# A nanobody against a helical COX assembly protein

The target's only tryptophan sits in a helix, next to an isoleucine and a turn away from an arginine, placing greasy surface right beside positive charge. The protein is a COX assembly mitochondrial protein from Zoopagales, possibly just one domain of it.

Target: MHTLTRQEEEQLLTEFQKRARKHCDPAIKAFADCATGRTVSVIWACRPLQREMNACLKSYGESGELERMKLELLRQKRARAAAASQASTAETRSE

Starting nanobody, numbered sequentially along the chain: EVQLVESGGGLVQPGGSLRLSCAASGRIYDADFLGWFRQAPGKGRELVASITTSYGVTYYPDSVEGRFTISRDNAKRMVYLQMNSLRAEDTAVYYCAAVEDDDDIFLIVYWGQGTQVTVSS

Folding the sequences together gives this model.
């Protein structure tokens, strides 16, 4: 049974973060723009935007996208391993 | 009991690098949003980096994209800002901030005291 390496897990999380950023970019930018130039007034002026950003990120995470990405990478690893095993078996038979 | 303490500021030459640290005490480290803001003389505070507690999604405005990197150390409850390729316009007081949603009443923003970054030749 194949598992992901630490490098593969880190790459997967990085790619997930990029996708989440792109998916929620309007909400993230809206909050960031609201927060810029504010110190005290962020308390009530930017609250709806912060909630919208968090809701988008939570919804994206709860969609199961990270798990789907993990399963797809594992399928690719298994397919490569199976192809390599078939080539090795064919080589052994010819001897 | 709620504290954000910045450190690591200083004087640096253009093109140089500097790493800022923010120690977050109590529940503040678990806030939904942690970030770095900067305030140049005579200007308002500008968000320069943020990271969400869920999934670690980062954001940077165009002015620092590719030069600044926010990161966390959960074991130490530290937030970092790595600043590379520094320019004179990056000269500012840098503040660590945490944003917490207090139920349905208010959005609470916690600020540190700030750390000075000066970029000069």
């Amino acid at each position: 049974m194949h598992t992901l390496t630490r490098q593969e897990e880190e790459q997967l999380l990085t790619e997930f973060q990029k996708r989440a950023r792109k998916h929620c970019d309007p909400a993230i930018k809206a909050f960031a723009d609201c927060a810029t130039g504010r110190t005290v007034s962020v308390i009530w002026a930017c609250r709806p935007l912060q909630r919208e950003m968090n809701a988008c990120l939570k919804s994206y995470g709860e969609s199961g996208e990270l798990e789907r990405m993990k399963l797809e990478l594992l399928r690719q690893k298994r397919a490569r391993a199976a192809a390599a095993s078939q080539a090795s078996t064919a080589e052994t038979r010819s001897e | 009991e709620v504290q954000l303490v910045e450190s690591g500021g200083g004087l640096v030459q253009p093109g140089g690098s500097l790493r800022l640290s923010c120690a977050a005490s109590g529940r503040i480290y678990d806030a939904d949003f942690l970030g770095w803001f900067r305030q140049a003389p005579g200007k308002g505070r500008e968000l320069v980096a943020s990271i969400t507690t869920s999934y670690g999604v980062t954001y940077y405005p165009d002015s620092v994209e590719g030069r600044f990197t926010i990161s966390r150390d959960n074991a130490k409850r530290m937030v970092y800002l790595q600043m590379n390729s520094l320019r004179a316009e990056d000269t500012a007081v840098y503040y660590c901030a945490a944003v917490e949603d207090d139920d349905d009443i208010f959005l609470i923003v916690y600020w540190g005291q700030g750390t000075q970054v000066t970029v000069s030749s």

The structures and binding outcomes here are all predictions, with no measured affinity behind them. At the start, the binder's CDR3 covers target I43, W44, R47 and R51, CDR2 lies across the helical surface from F16 to G61, and the framework meets the T36–G37 loop. Each mutant is built on the current lead and compared with it.

## The CDR2 and CDR3 footprints

The first mutant combines V57R, I105W and F106E, and predicted binding drops. No reliable pose emerges. Binder V57 had packed on target R21 and L57, I105 made a backbone hydrogen bond to R47, and F106 covered I43 and W44. Putting charges at two packing positions is a plausible cause.

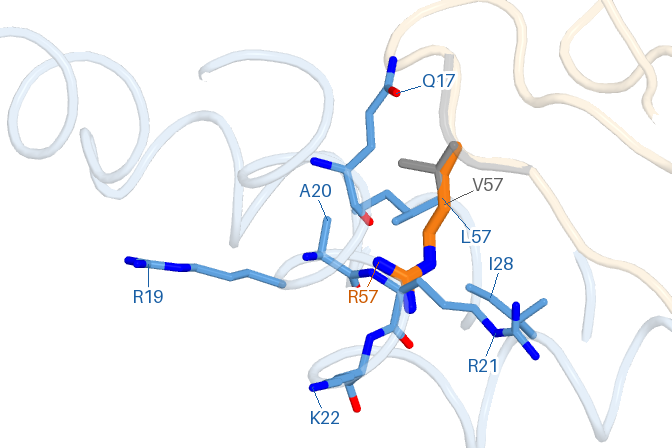
V57R laid onto the earlier pose near target R21 and L57, with the old side chain gray, the new one orange and target residues blue. Each close-up shows one of several predicted models, with close polar atoms joined by dashes; some don't hold up in repeat predictions, and the text doesn't count them.

With Y55L, D101W and I105Y, the target is expected to be bound less well, again without a dependable pose. Binder Y55 had rested on target F16 and G61. Tryptophan cannot reproduce D101's salt bridges to target R47 and R51, though the three effects cannot be separated.

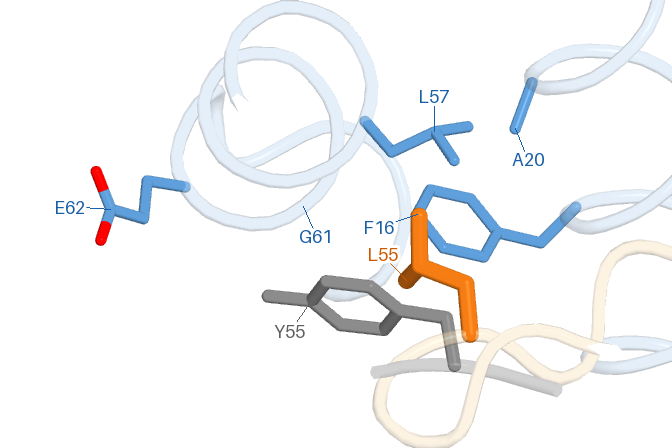
Y55L near target F16, L57 and G61.

After T58W, modelled binding is essentially unaffected. The threonine only grazed target R21, whereas the indole lies against Q17, K18 and R21. Extra contact with these flexible polar side chains apparently buys little, and the threonine stays.

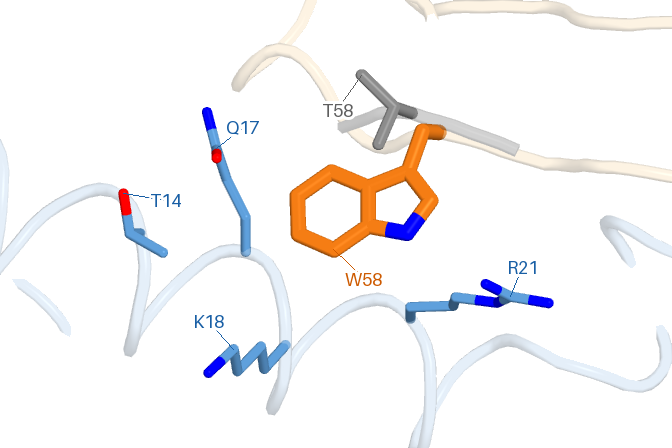
T58W beside target Q17, K18 and R21.

Together, T52I and S54I are predicted to enhance affinity. Binder position 52 extends its reach from target L57 to I28 and M53 as well. Position 54, previously without a steady partner, now packs on target N54 and K58. Replacing small hydroxyl side chains with branched hydrocarbons probably buries this patch better, although framework L47 loses its backbone hydrogen bond to target T36. The pair becomes the current lead.

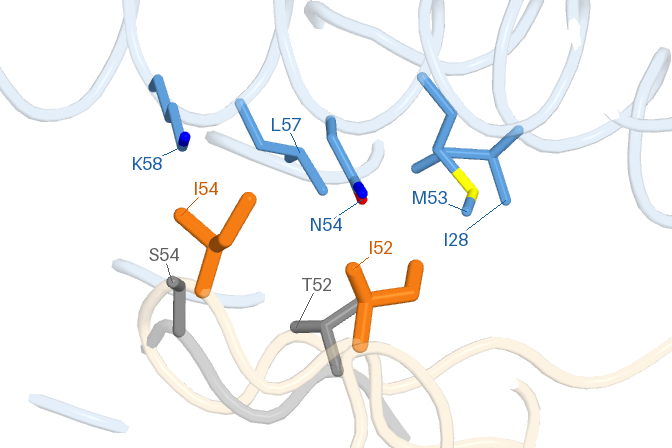
T52I and S54I with target I28, M53, N54, L57 and K58.

Y55N, I105L and L107S are predicted to make a far poorer binder, which the model cannot place with confidence. Binder Y55 had covered target F16, and L107 had packed on I43, R47 and Q50. Small polar replacements would likely leave both patches underfilled.

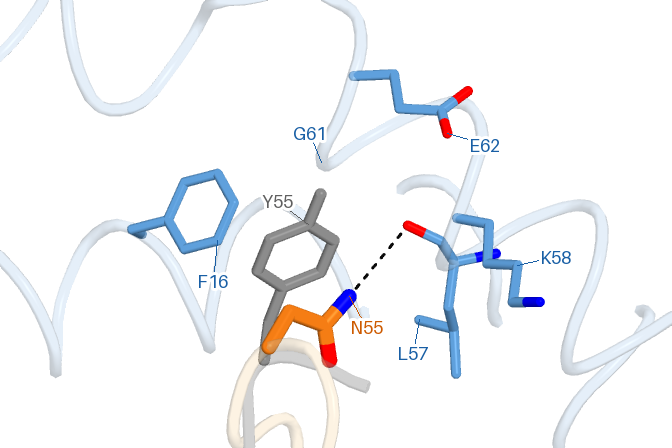
Y55N near target F16, L57 and G61.

With I54F and D101S, the computed hold on the target loosens, and the pose is uncertain. The ring may fit poorly where binder I54 met target N54 and K58, while serine gives up the charge that paired with R47 and R51. Either could be responsible.

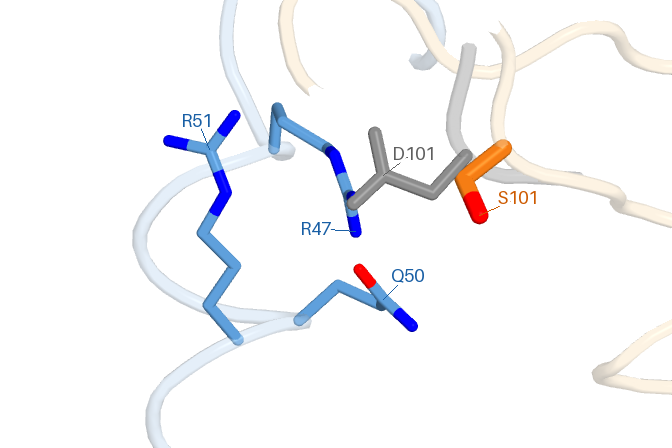
D101S near target R47, Q50 and R51.

## CDR3 packing and its CDR2 counterparts

L107F moves predicted binding neither up nor down. The ring keeps target I43 and R47 but loses Q50. Binder D102 and I105 also lose backbone hydrogen bonds to R47, and F106 comes off W44. The contacts do not explain why these losses cost so little. Leucine is retained.

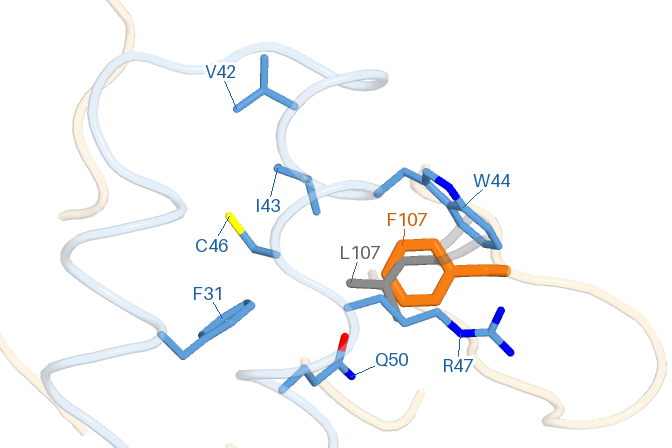
L107F among target I43, R47 and Q50.

Following I54N, Y55S and L107Q, the target is expected to be bound much more weakly, with no trustworthy pose. Binder side chains that packed on target N54, F16 and I43, respectively, all give way to polar amides or a hydroxyl, which are presumably costlier to bury.

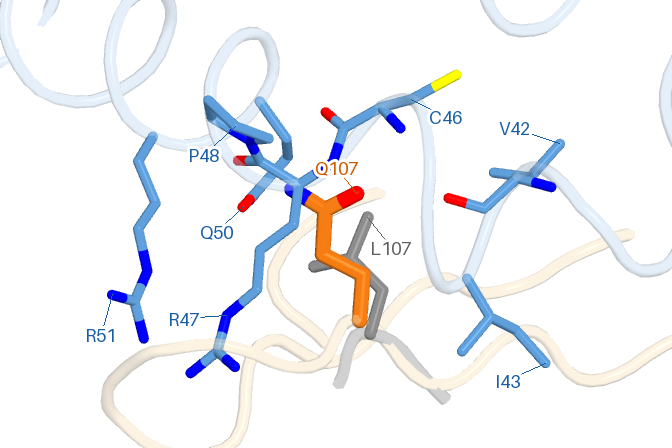
L107Q laid onto the earlier pose near target I43, R47 and Q50.

With Y59R and F106H, modelled binding suffers and the placement is unreliable. Binder Y59 had spanned target R21, I28 and A32, so an arginine brings like charge near R21. Histidine also offers target I43 and W44 a more polar ring than before.

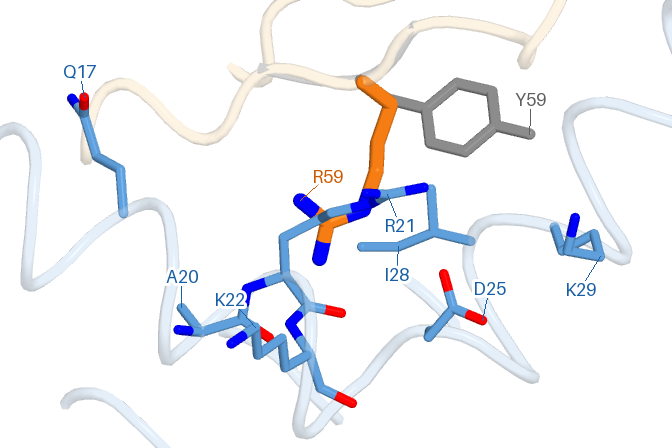
Y59R laid onto the earlier pose near target R21, D25 and I28.

F106Y is computed to be affinity-neutral and is not carried forward. Tyrosine still packs on target W44 but no longer on I43, suggesting that this particular I43 contact contributes little.

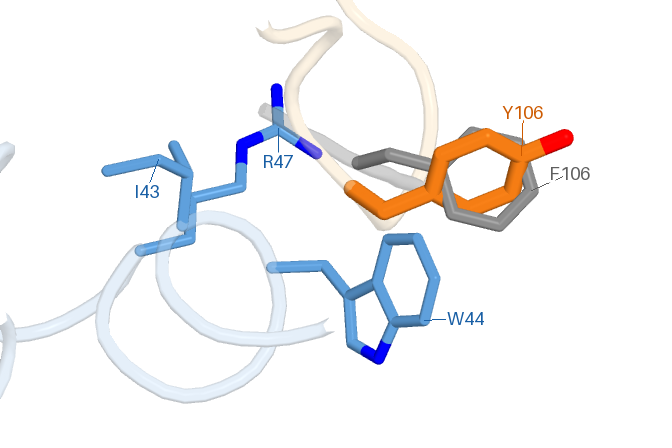
F106Y beside target I43, W44 and R47.

## CDR2 and the surface around target L57

V57L is predicted to leave the nanobody a poorer binder. The valine had packed on target Q17, R21 and L57, and the mutant yields no convincing pose. Since leucine is also hydrophobic, its extra length or different branching is the likely problem.

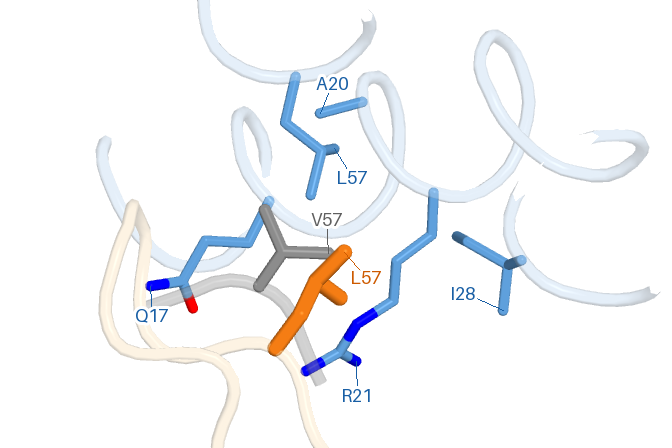
V57L near target Q17, R21 and L57.

With Y55L alone, the modelled grip tightens. Leucine keeps target F16 and G61 and the backbone hydrogen bond to Q17, and adds packing on L57. Binder L47 also regains its bond to target T36. A compact aliphatic side chain seems to nest here better than a ring, and this becomes the current lead. The earlier mutant containing Y55L may have been dragged down by its companion substitutions, though its background also differed.

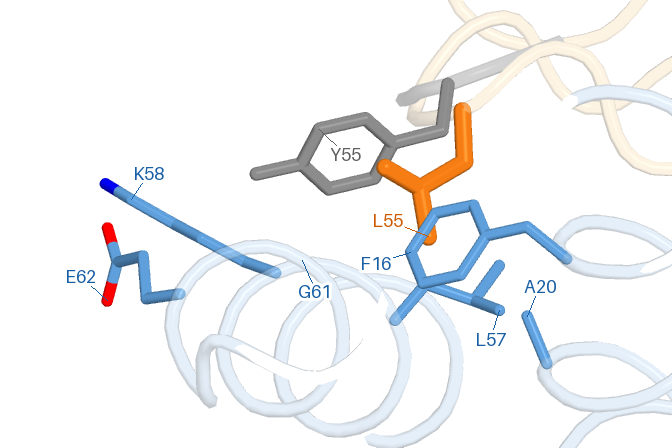
Y55L among target F16, L57 and G61.

After Y59V and D103E, predicted binding falls sharply. Valine keeps target I28 and A32 but no longer reaches R21 or K29. Glutamate, despite its matching charge, loses the salt bridge to target R51 and only brushes the two arginines. Binder V57 gains target L57, but F37, L47 and I52 lose contacts with A35, T36 and I28, respectively, suggesting a wider shift in seating.

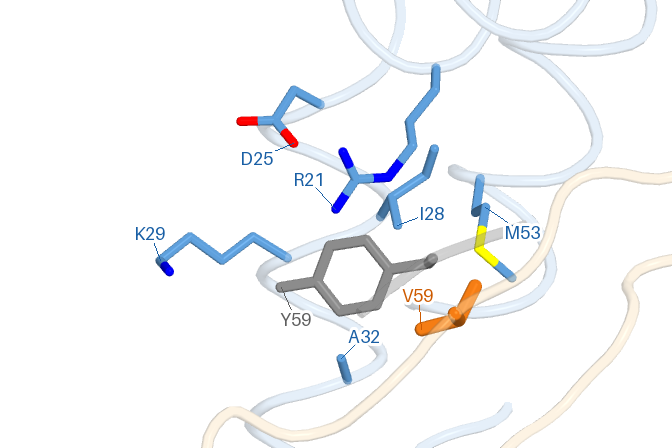
Y59V near target R21, I28, K29 and A32.

Following L55F, the target is expected to be bound less well. Phenylalanine keeps target F16, G61 and Q17 but loses L57, and the framework bond to T36 disappears again. This mirrors tyrosine, implicating the ring's shape rather than the hydroxyl.

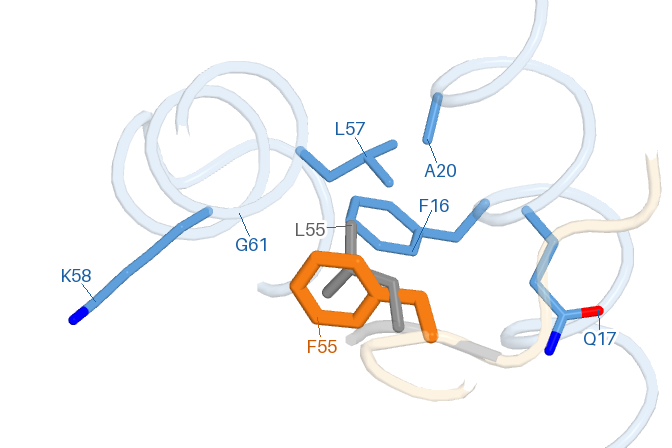
L55F among target F16, Q17, L57 and G61.

With I54K, I105E and F106G, modelled binding suffers badly and no pose is dependable. Binder I54 had packed on target N54 and L57, and lysine puts a charge there, near K58. The other substitutions alter the CDR3 stretch against target R47 and W44, so blame cannot be assigned.

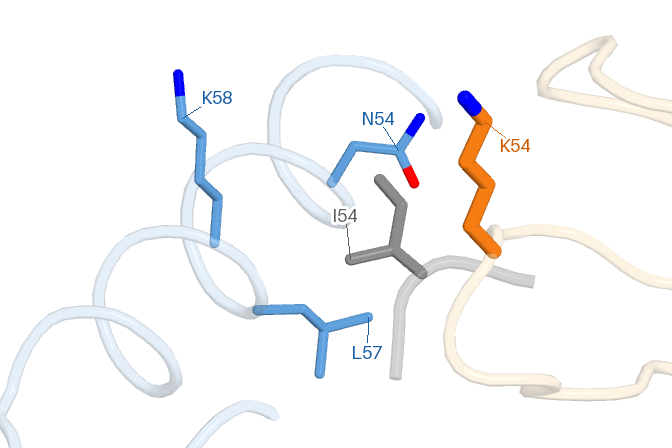
I54K near target N54, L57 and K58.

By itself, I54N is predicted to reduce affinity greatly, also without a credible pose. Asparagine is not much smaller than isoleucine, so the likely loss is hydrophobic cover for target N54 and L57. This substitution could account for much of the drop in the earlier triple mutant that contained it.

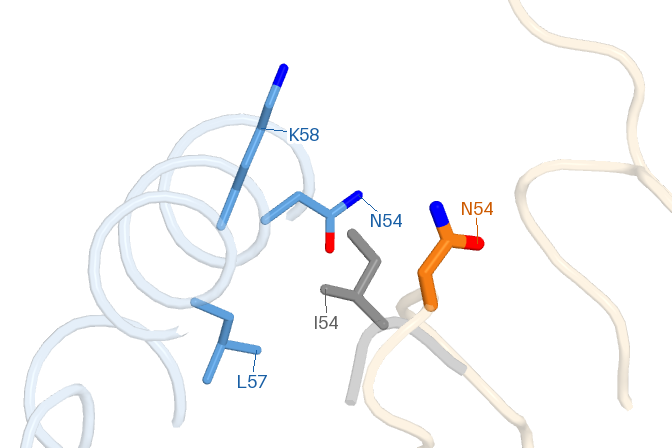
I54N near target N54, L57 and K58.

## CDR1 and the surface around target F31

Y29F, F33Y and F106G together are predicted to make a better binder. Binder position 29 has no steady contact before or after. Y33 keeps target F31 and adds M53. Glycine at 106 gives up packing on I43 and W44, only skimming W44 and R47, and I105 loses its backbone bond to R47. The added M53 contact or a freer CDR3 might help, but neither is isolated. All three pass into the current lead.

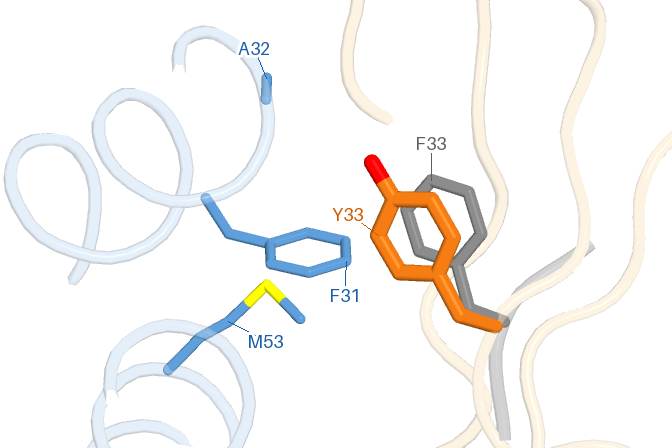
F33Y beside target F31, A32 and M53.

With D32K, the computed hold is about unchanged. The aspartate made only glancing contact with target Q50 and N54, and lysine just grazes N54, which may explain why charge reversal is tolerated. Elsewhere, binder D103 gains a salt bridge to target R47 and L107 reaches F31, without clear benefit. Aspartate stays.

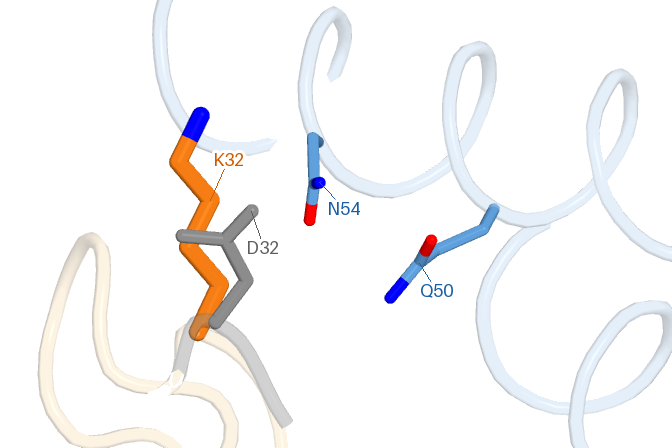
D32K near target Q50 and N54.

## What this surface favors

The best design carries Y29F, F33Y, T52I, S54I, Y55L and F106G. It is predicted to bind far better than the starting nanobody, with moderate confidence in the modelled interface.

Final sequence: EVQLVESGGGLVQPGGSLRLSCAASGRIFDADYLGWFRQAPGKGRELVASIITILGVTYYPDSVEGRFTISRDNAKRMVYLQMNSLRAEDTAVYYCAAVEDDDDIGLIVYWGQGTQVTVSS

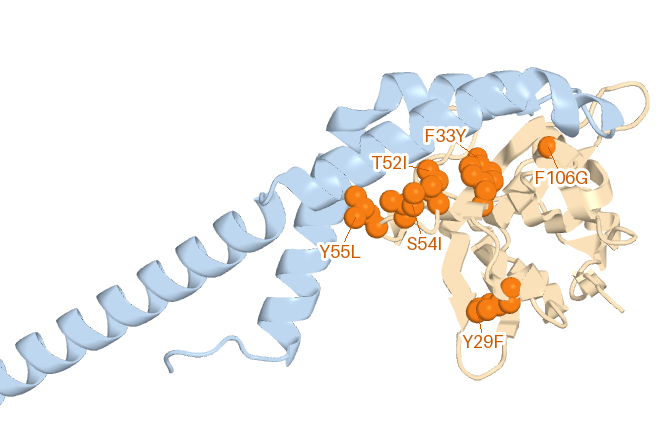
The final complex, with the target pale blue, the binder pale orange and side chains that differ from the start as orange spheres.

Above all, the predictions favor aliphatic CDR2 side chains around target L57. Binder I52 covers I28 and M53, I54 lies against N54, and L55 reaches F16 and G61. Size matters too: leucine is preferred to either ring tried at 55, and valine to leucine at 57.

Binder Y33 covers target F31 and M53, Y59 spans R21 to A32, and L107 packs on I43, R47 and Q50, where phenylalanine is also tolerated. Acidic residues meet the target's arginines, D101 pairing with R47 and R51 and framework E65 with R21, while other framework residues hold the T36–G37 loop. The case for keeping Y59 and D101 rests only on combined substitutions.

The predictions argue against asparagine at binder position 54 and, less directly, against small polar or charged replacements at 55 and 107 or elsewhere in the CDR2 packing surface. They show little gain from bulk at 58 or charge reversal at 32, and no need for a ring at 106, even with the target's tryptophan alongside.